The starting design was a nanobody modelled against an acyl carrier protein from unclassified Acidobacteriota, where it sat on a largely helical surface.

Target sequence: MNADEIRTAIRKSVNRITGVAADDIRDTSSYRDDLGLDSLSMLELTVDIEYAFKIKVPEERLATIKTVNDTIQLVQEFLPAQA

Starting nanobody: QVQLVETGGGLVQPGGSLKLSCAASGSISSMSRVGWYRQAPGKQRELVATMLRGGRTYSEDSVKGRFTISRDNAKNTVYLQMNSLKPEDTAVYYCNAVLEDYGRVNYWGQGTQVTVSS

The predicted pose of the binder on its target:
């Protein structure tokens, strides 16, 4: 799973949650400061991502997610290696 | 159509416990989330605790560690266990369920009063 697929899924989820156009959501966009997600919205995003990529993000890692780029890196860390 | 009915509210002393129940007239296992909100006099309704599809839960910081959301799918019932109650927990508590199959549909109960006072 490459970064472009992950980015697309995040943009789709953020668009559903906030209404911000997917093209306006950048890797550097802050969920809280730029996109206006609150704590529940962050959890909704997490659930969307876990479902899309069949991963489970540990609770303690959720606080590390501040930007779209943070989320891409986290998903890549938890995806199974191609074997 | 889903109808939600809350029970279990009442008057309790500080430090006490209550368990709220929300009986649903339809299946809650199909909901994207189920949860509890509260509204104190003169304040906006606020989220207390929710359970999302897949079982993840969220609780507001003010109740974290004291309130626990759970559900029983066989009984179509959602619970809120409230421990270590404080006067600031006094509010009307509302059950909420969200279905997102054809757009977002919110279901709300009528509310149950919780009063924490000596």
């Amino acid at each position: 799973m490459n970064a472009d697929e992950i980015r697309t899924a995040i943009r789709k989820s953020v668009n559903r949650i906030t209404g911000v156009a997917a093209d306006d959501i950048r890797d550097t966009s802050s969920y809280r400061d730029d996109l206006g997600l609150d704590s529940l919205s962050m959890l909704e995003l997490t659930v969307d991502i876990e479902y899309a990529f069949k991963i489970k993000v540990p609770e303690e890692r959720l606080a590390t997610i501040k930007t779209v780029n943070d989320t891409i890196q986290l998903v890549q860390e938890f995806l199974p290696a191609q074997a | 159509q889903v109808q939600l009915v809350e029970t279990g509210g009442g008057l309790v002393q500080p430090g006490g416990s209550l368990k709220l129940s929300c009986a649903a007239s339809g299946s809650i296992s199909s909901m994207s989330r189920v949860g509890w909100y509260r509204q104190a006099p003169g304040k906006q309704r606020e989220l207390v605790a929710t359970m999302l599809r897949g079982g993840r839960t969220y609780s507001e910081d003010s109740v974290k560690g004291r309130f626990t959301i759970s559900r029983d799918n066989a009984k179509n019932t959602v619970y809120l266990q409230m421990n270590s109650l404080k006067p600031e927990d006094t509010a009307v508590y509302y059950c909420n369920a969200v279905l997102e199959d054809y757009g977002r549909v919110n279901y709300w109960g009528q509310g149950t009063q919780v009063t924490v006072s000596s």

Numbering is sequential along each chain and follows no antibody scheme. The binder's CDR2 residues Leu52, Arg56 and Tyr58, with framework Leu47, covered a patch formed by target Ser39, Leu40, Leu43, Glu44 and Val47. Salt bridges surrounded it: binder Arg33 and Arg104 to target Glu44, binder Arg56 to target Glu50 and Glu59, and binder Glu100 to target Arg16. All structures, and every verdict on whether an edit helped binding, were computed rather than measured.

## Round 1: Arg56Phe

Binder Arg56, besides its salt bridges, leaned on target Leu43 and hydrogen-bonded to the Val57 backbone, near the like-charged Lys56. Replacing it with phenylalanine gave a poorer predicted binder than the start. The variant could not be placed reliably, plausibly because a phenyl ring can supply none of those polar interactions.

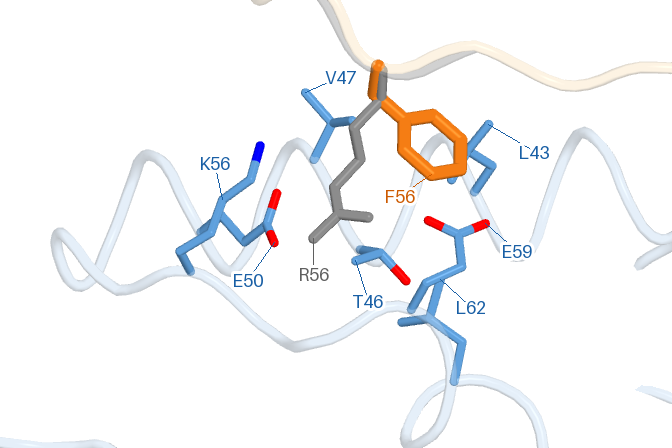
Arg56Phe on the earlier pose, with the old side chain gray, the new one orange and target residues, including Glu50 and Glu59, blue. Here and below, any dashes link polar atoms that lie close in one sampled model; the discussion ignores those that don't recur across predictions.

## Round 2: Ser32Arg/Gly103Ala/Arg104Trp

Binder Ser32 in CDR1 and Gly103 in CDR3 had no steady contacts, while Arg104 paired with target Glu44. The triple edit was a far better predicted binder and became the best design so far.

Arg32 bridged target Glu44 and Asp48, Ala103 made a backbone-to-backbone hydrogen bond with target Arg16, and Trp104 lay against target Arg16 and Gly19. Binder Arg53 and Arg56 picked up target Tyr51 and Val47 respectively, while binder Leu47 left target Leu40. CDR1 seemed to have taken over an acidic contact as CDR3 gained packing, though this round could not apportion the credit.

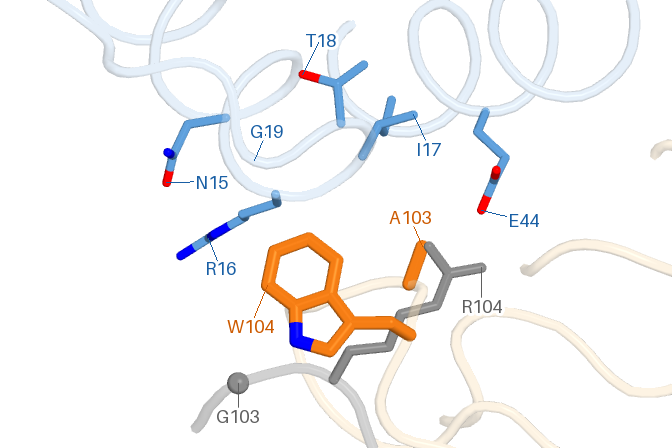
Arg104Trp and Gly103Ala near target Arg16, Gly19 and Glu44, with the old binder laid onto the new pose.

## Round 3: Leu52Phe

Binder Leu52 nestled against target Leu43, Glu44 and Val47. With phenylalanine there, the design was a poorer predicted binder than the best design so far. The ring additionally reached target Leu40, but binder Arg53 came off target Tyr51 and binder Arg56 off target Leu43. The extra bulk probably disturbed its neighbours.

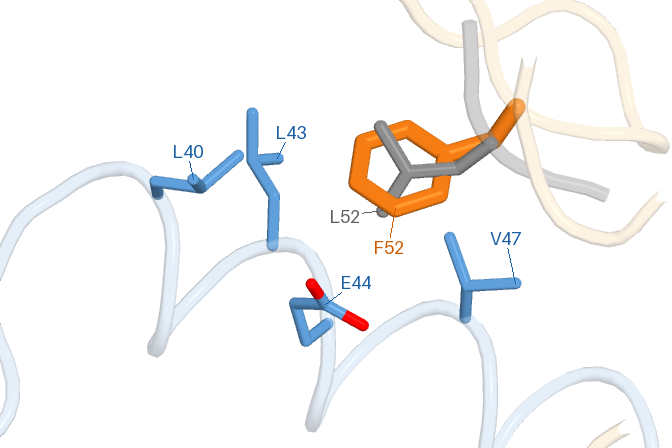
Leu52Phe among target Leu40, Leu43, Glu44 and Val47.

## Round 4: Arg53Leu/Asp101Trp/Trp104Tyr

Binder Arg53 rested on target Tyr51, while Asp101 and Trp104 both touched target Arg16, the aspartate also forming a salt bridge. The combination proved a far poorer predicted binder. Leu53 kept target Tyr51, Tyr104 kept target Arg16, and Trp101 lay on target Val47, Asp48 and Tyr51. Losing the salt bridge and covering an acid with an aromatic ring may have hurt, but no edit was isolated.

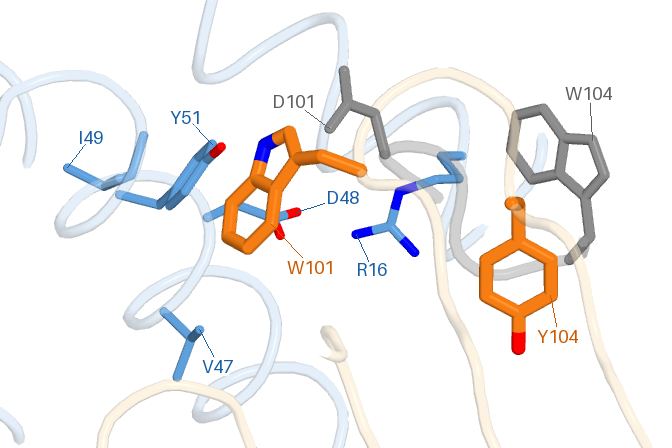
Asp101Trp and Trp104Tyr near target Arg16, Asp48 and Tyr51, with the old binder laid onto the new pose.

## Round 5: Tyr102Leu

In CDR3, binder Tyr102 lay against target Arg16. Leucine made a better predicted binder and was carried forward. Leu102 itself only grazed that arginine, but the backbones of binder Gly54 and Asp101 gained hydrogen bonds to target Tyr51 and Arg16 respectively, and Trp104 reached target Ile17. Although binder Arg56 lost target Val47, the smaller side chain may have let the loops settle more snugly.

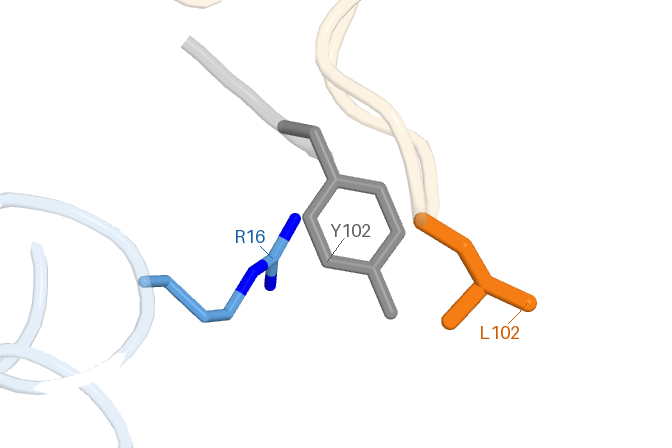
Tyr102Leu beside target Arg16, with the old binder laid onto the new pose.

## Round 6: Arg53Ser

This edit shortened binder Arg53, the CDR2 residue lying on target Tyr51. The result was a far poorer predicted binder than the best design so far, with no convincing placement on the target. Serine was presumably too short to cover the tyrosine ring.

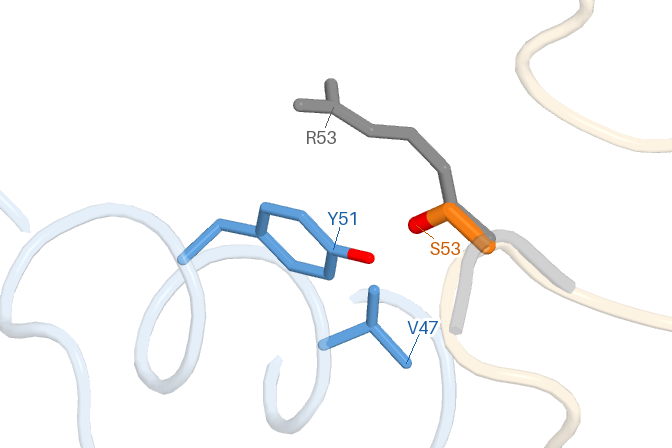
Arg53Ser on the earlier pose, beside target Val47 and Tyr51.

## Round 7: Gly54Arg/Arg56His/Tyr58Asn

In the binder's CDR2, the Gly54 backbone bonded to target Tyr51, Arg56 bridged target Glu50 and Glu59, and Tyr58 covered target Ser39 and Leu40. Changing all three produced a far poorer predicted binder. No dependable pose emerged. Much of the loop's grip had probably gone at once, so the blame could not be divided.

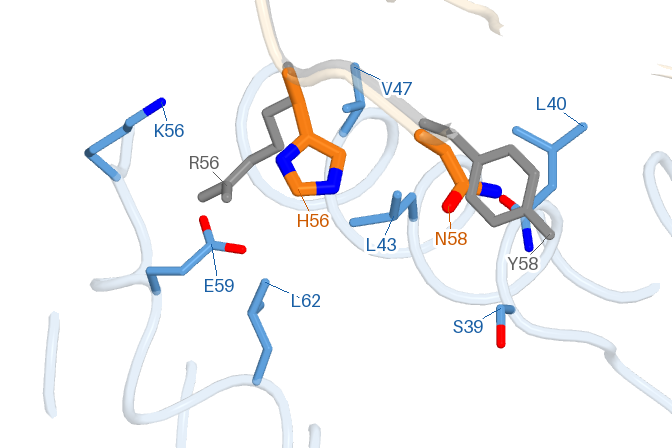
Arg56His and Tyr58Asn on the earlier pose, near target Ser39, Leu40 and Glu59.

## Round 8: Arg32Ser

Binder Arg32, paired with target Glu44 and Asp48, was returned to its original serine. The revertant was a far poorer predicted binder, and its position on the target was uncertain. This isolated one edit from round 2 and suggested that the design now depended on those salt bridges.

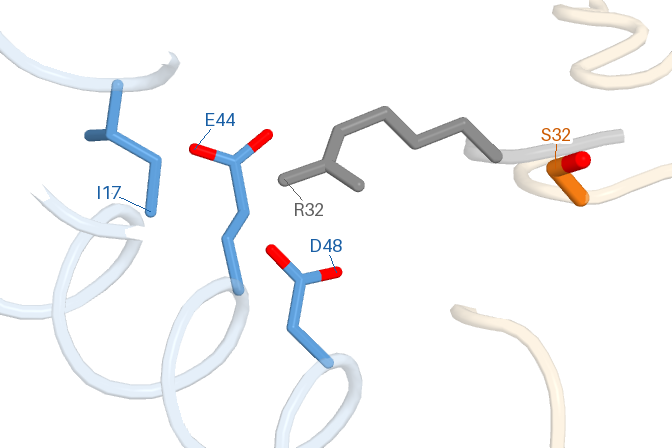
Arg32Ser with target Ile17, Glu44 and Asp48.

## Round 9: Gly54Tyr/Arg56Lys/Trp104Leu

Binder Gly54 bonded to target Tyr51, Arg56 held target Glu50, Glu59 and the Val57 backbone, and Trp104 covered target Arg16 and Ile17. Together the edits made a far poorer predicted binder.

In a shifted pose, Tyr54 met target Val47 and Tyr51, while Leu104 merely brushed target Ile17 and Thr18. The binder's new Lys56 touched target Val47 and stayed near the target's own Lys56, without salt bridges. Positive charge alone seemed insufficient there, although the other edits clouded that reading.

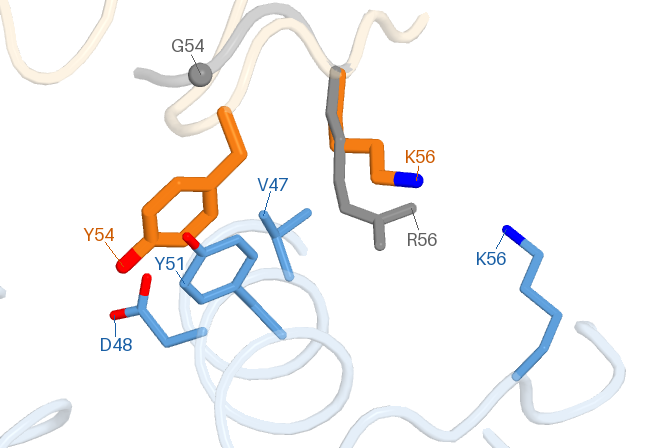
Arg56Lys and Gly54Tyr near target Val47, Tyr51 and Lys56, with the old binder laid onto the new pose.

## Round 10: Gly54Asp

Binder Gly54 contacted target Tyr51 through its backbone. Aspartate here yielded a far poorer predicted binder, for which no trustworthy pose was found. The loop may need glycine's small size or backbone freedom, and a carboxylate would also be unwelcome near target Glu50.

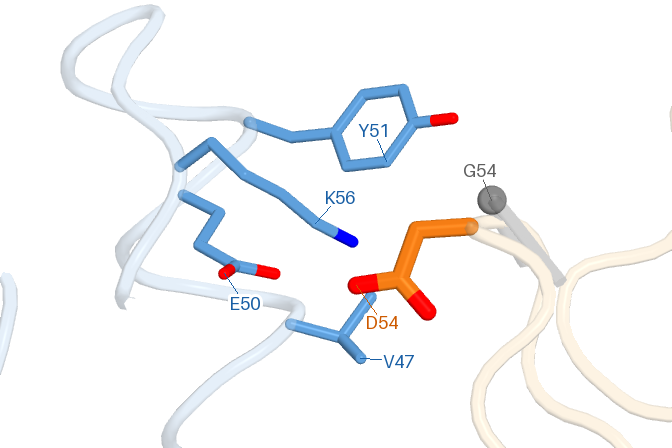
Gly54Asp on the earlier pose, near target Val47, Glu50 and Tyr51.

## Round 11: Arg33His/Arg53Phe/Tyr58Gly

Binder Arg33 lay along target Leu40 and paired with Glu44, while binder Arg53 touched target Tyr51 and binder Tyr58 covered target Ser39 and Leu40. This variant was a poorer predicted binder.

His33 touched target Glu44 and Val47 and hydrogen-bonded to Asp48, Phe53 retained target Tyr51, and Gly58 scarcely reached target Leu40. The pose moved, breaking the bridges from binder Arg32 to target Glu44 and from binder Arg56 to target Glu50. Those losses probably outweighed the new contacts.

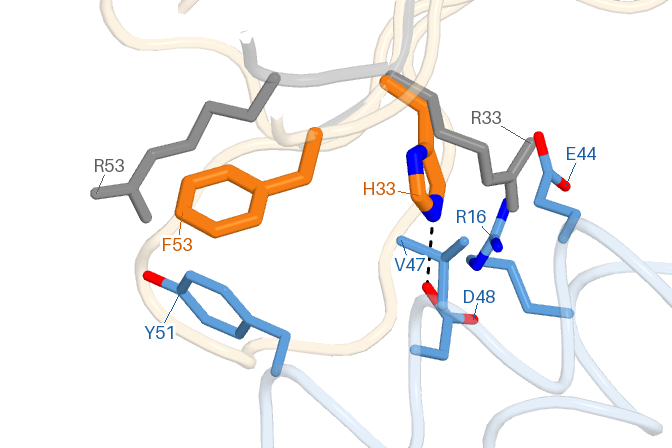
Arg33His and Arg53Phe near target Glu44, Asp48 and Tyr51, with the old binder laid onto the new pose.

## Round 12: Leu52Tyr

Tyrosine replaced binder Leu52 against target Leu43, Glu44 and Val47. The design became a far poorer predicted binder. Tyr52 kept those contacts and added a hydrogen bond to target Glu44, but binder Gly54 lost target Tyr51 and Trp104 lost target Ile17. As with phenylalanine, a ring apparently fitted only at the expense of contacts elsewhere.

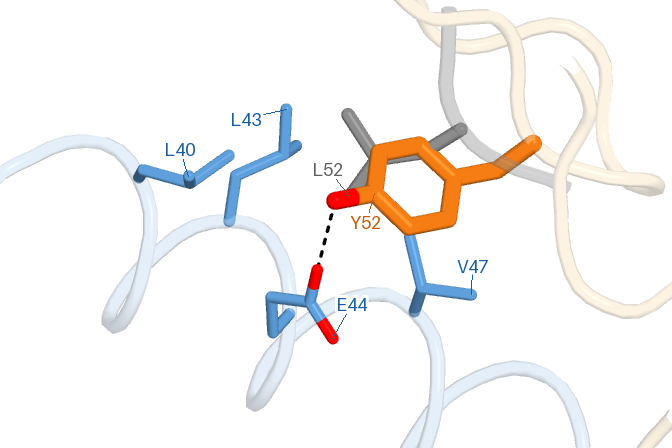
Leu52Tyr among target Leu40, Leu43, Glu44 and Val47.

## Round 13: Arg56Tyr

Binder Arg56, which linked target Glu50, Glu59 and the Val57 backbone, became tyrosine. This gave a far poorer predicted binder. Tyr56 sat against target Val47 and Glu50 and hydrogen-bonded to the latter, while binder Gly54 lost its bond to target Tyr51. A neutral hydroxyl was probably a weak substitute for a charged group able to engage several acceptors.

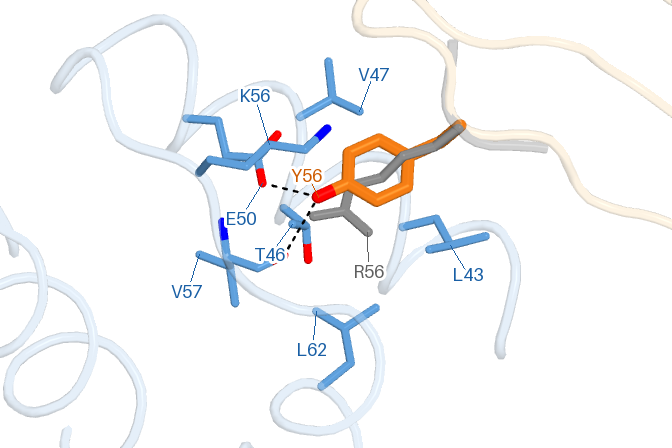
Arg56Tyr with target Val47, Glu50, Lys56 and Val57.

## Round 14: Arg33Thr

In CDR1, binder Arg33 ran across target Leu40 to pair with Glu44. The threonine variant was a far poorer predicted binder. Thr33 made no lasting contact and the rest of the interface was unchanged, which pointed to the arginine's own reach and charge as what was missing.

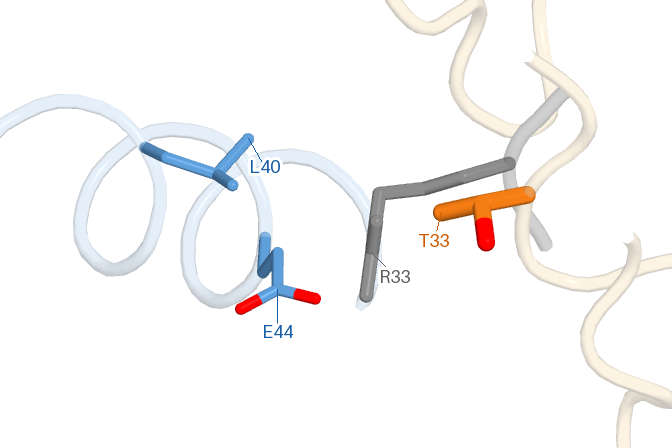
Arg33Thr with target Leu40 and Glu44.

## Round 15: Arg53Asp

This edit reversed the charge of binder Arg53, the partner of target Tyr51. It left a far poorer predicted binder, in a different pose where Asp53 had no stable contact. Like serine, aspartate probably lacked the length to cover the ring, and its charge would suit this acidic helix badly.

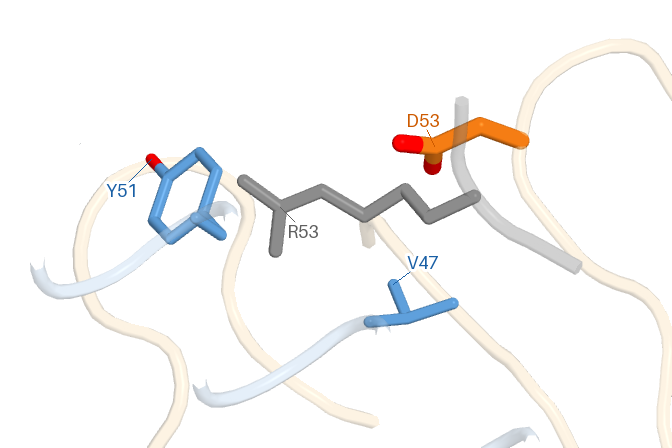
Arg53Asp with target Val47 and Tyr51.

## Round 16: Val105Thr

Binder Val105 in CDR3 had no steady contact with the target. Threonine, similar in shape but polar, gave a better predicted binder, which became the best design so far. Thr105 did not engage the target either, and the backbone of binder Asp101 lost its hydrogen bond to target Arg16. The contacts did not explain the gain.

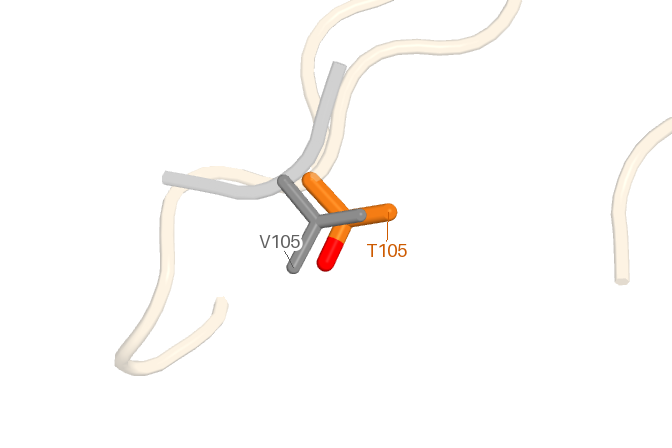
Val105Thr, with no target residue close enough to be drawn.

## Round 17: Arg33Leu/Arg56Thr/Leu102Val

Binder Arg33 paired with target Glu44 and binder Arg56 with target Glu50 and Glu59, while the Leu102 backbone by now bonded to target Arg16. The edited design was a far poorer predicted binder and lacked a reliable pose. Removing both arginines was the likely cause, given the single edits at those positions, and the valine's effect remained unknown.

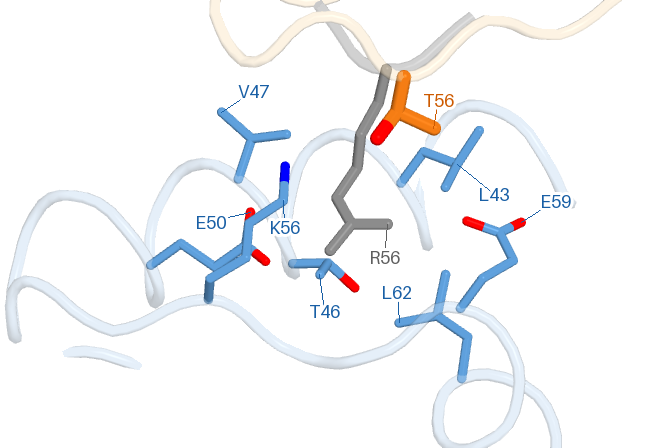
Arg56Thr on the earlier pose, near target Leu43, Glu50 and Glu59.

## The final design and what the target wants

The best design overall came from round 16. It carried Ser32Arg/Tyr102Leu/Gly103Ala/Arg104Trp/Val105Thr and was a far better predicted binder than the start, with a confidently modelled interface.

Final nanobody: QVQLVETGGGLVQPGGSLKLSCAASGSISSMRRVGWYRQAPGKQRELVATMLRGGRTYSEDSVKGRFTISRDNAKNTVYLQMNSLKPEDTAVYYCNAVLEDLAWTNYWGQGTQVTVSS

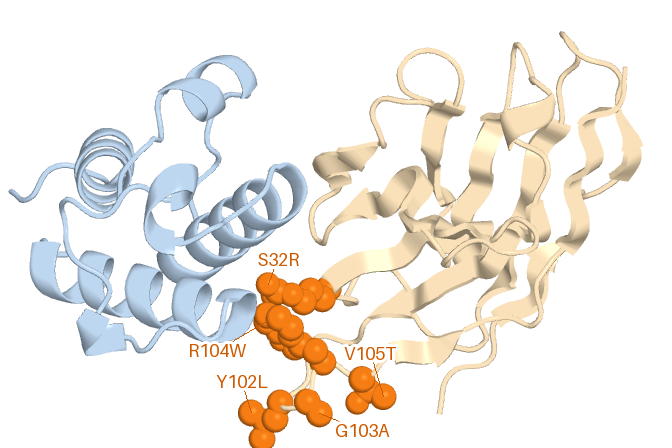
The final complex, with the target pale blue, the binder pale orange and side chains that differ from the start as orange spheres.

The predictions favor a binder that meets this target's acids with arginines: Arg32 for target Glu44 and Asp48, Arg33 for target Glu44, and Arg56 for target Glu50, Glu59 and the Val57 backbone. Between these, they favor a moderately sized aliphatic residue, binder Leu52, on target Leu43 and Val47, and a long side chain at 53 followed by glycine at 54 against target Tyr51. Binder Tyr58 covers target Ser39 and Leu40, and Trp104 covers target Arg16 and Ile17, though neither was edited alone. In CDR3, leucine is preferred to tyrosine at 102, and threonine to valine at 105.

The predictions argue against aromatic rings at binder positions 52 and 56, short side chains at 32, 33 and 53, and aspartate at 53 or 54. An added contact is best weighed against the whole interface, since bulkier residues often gained one locally while others were lost.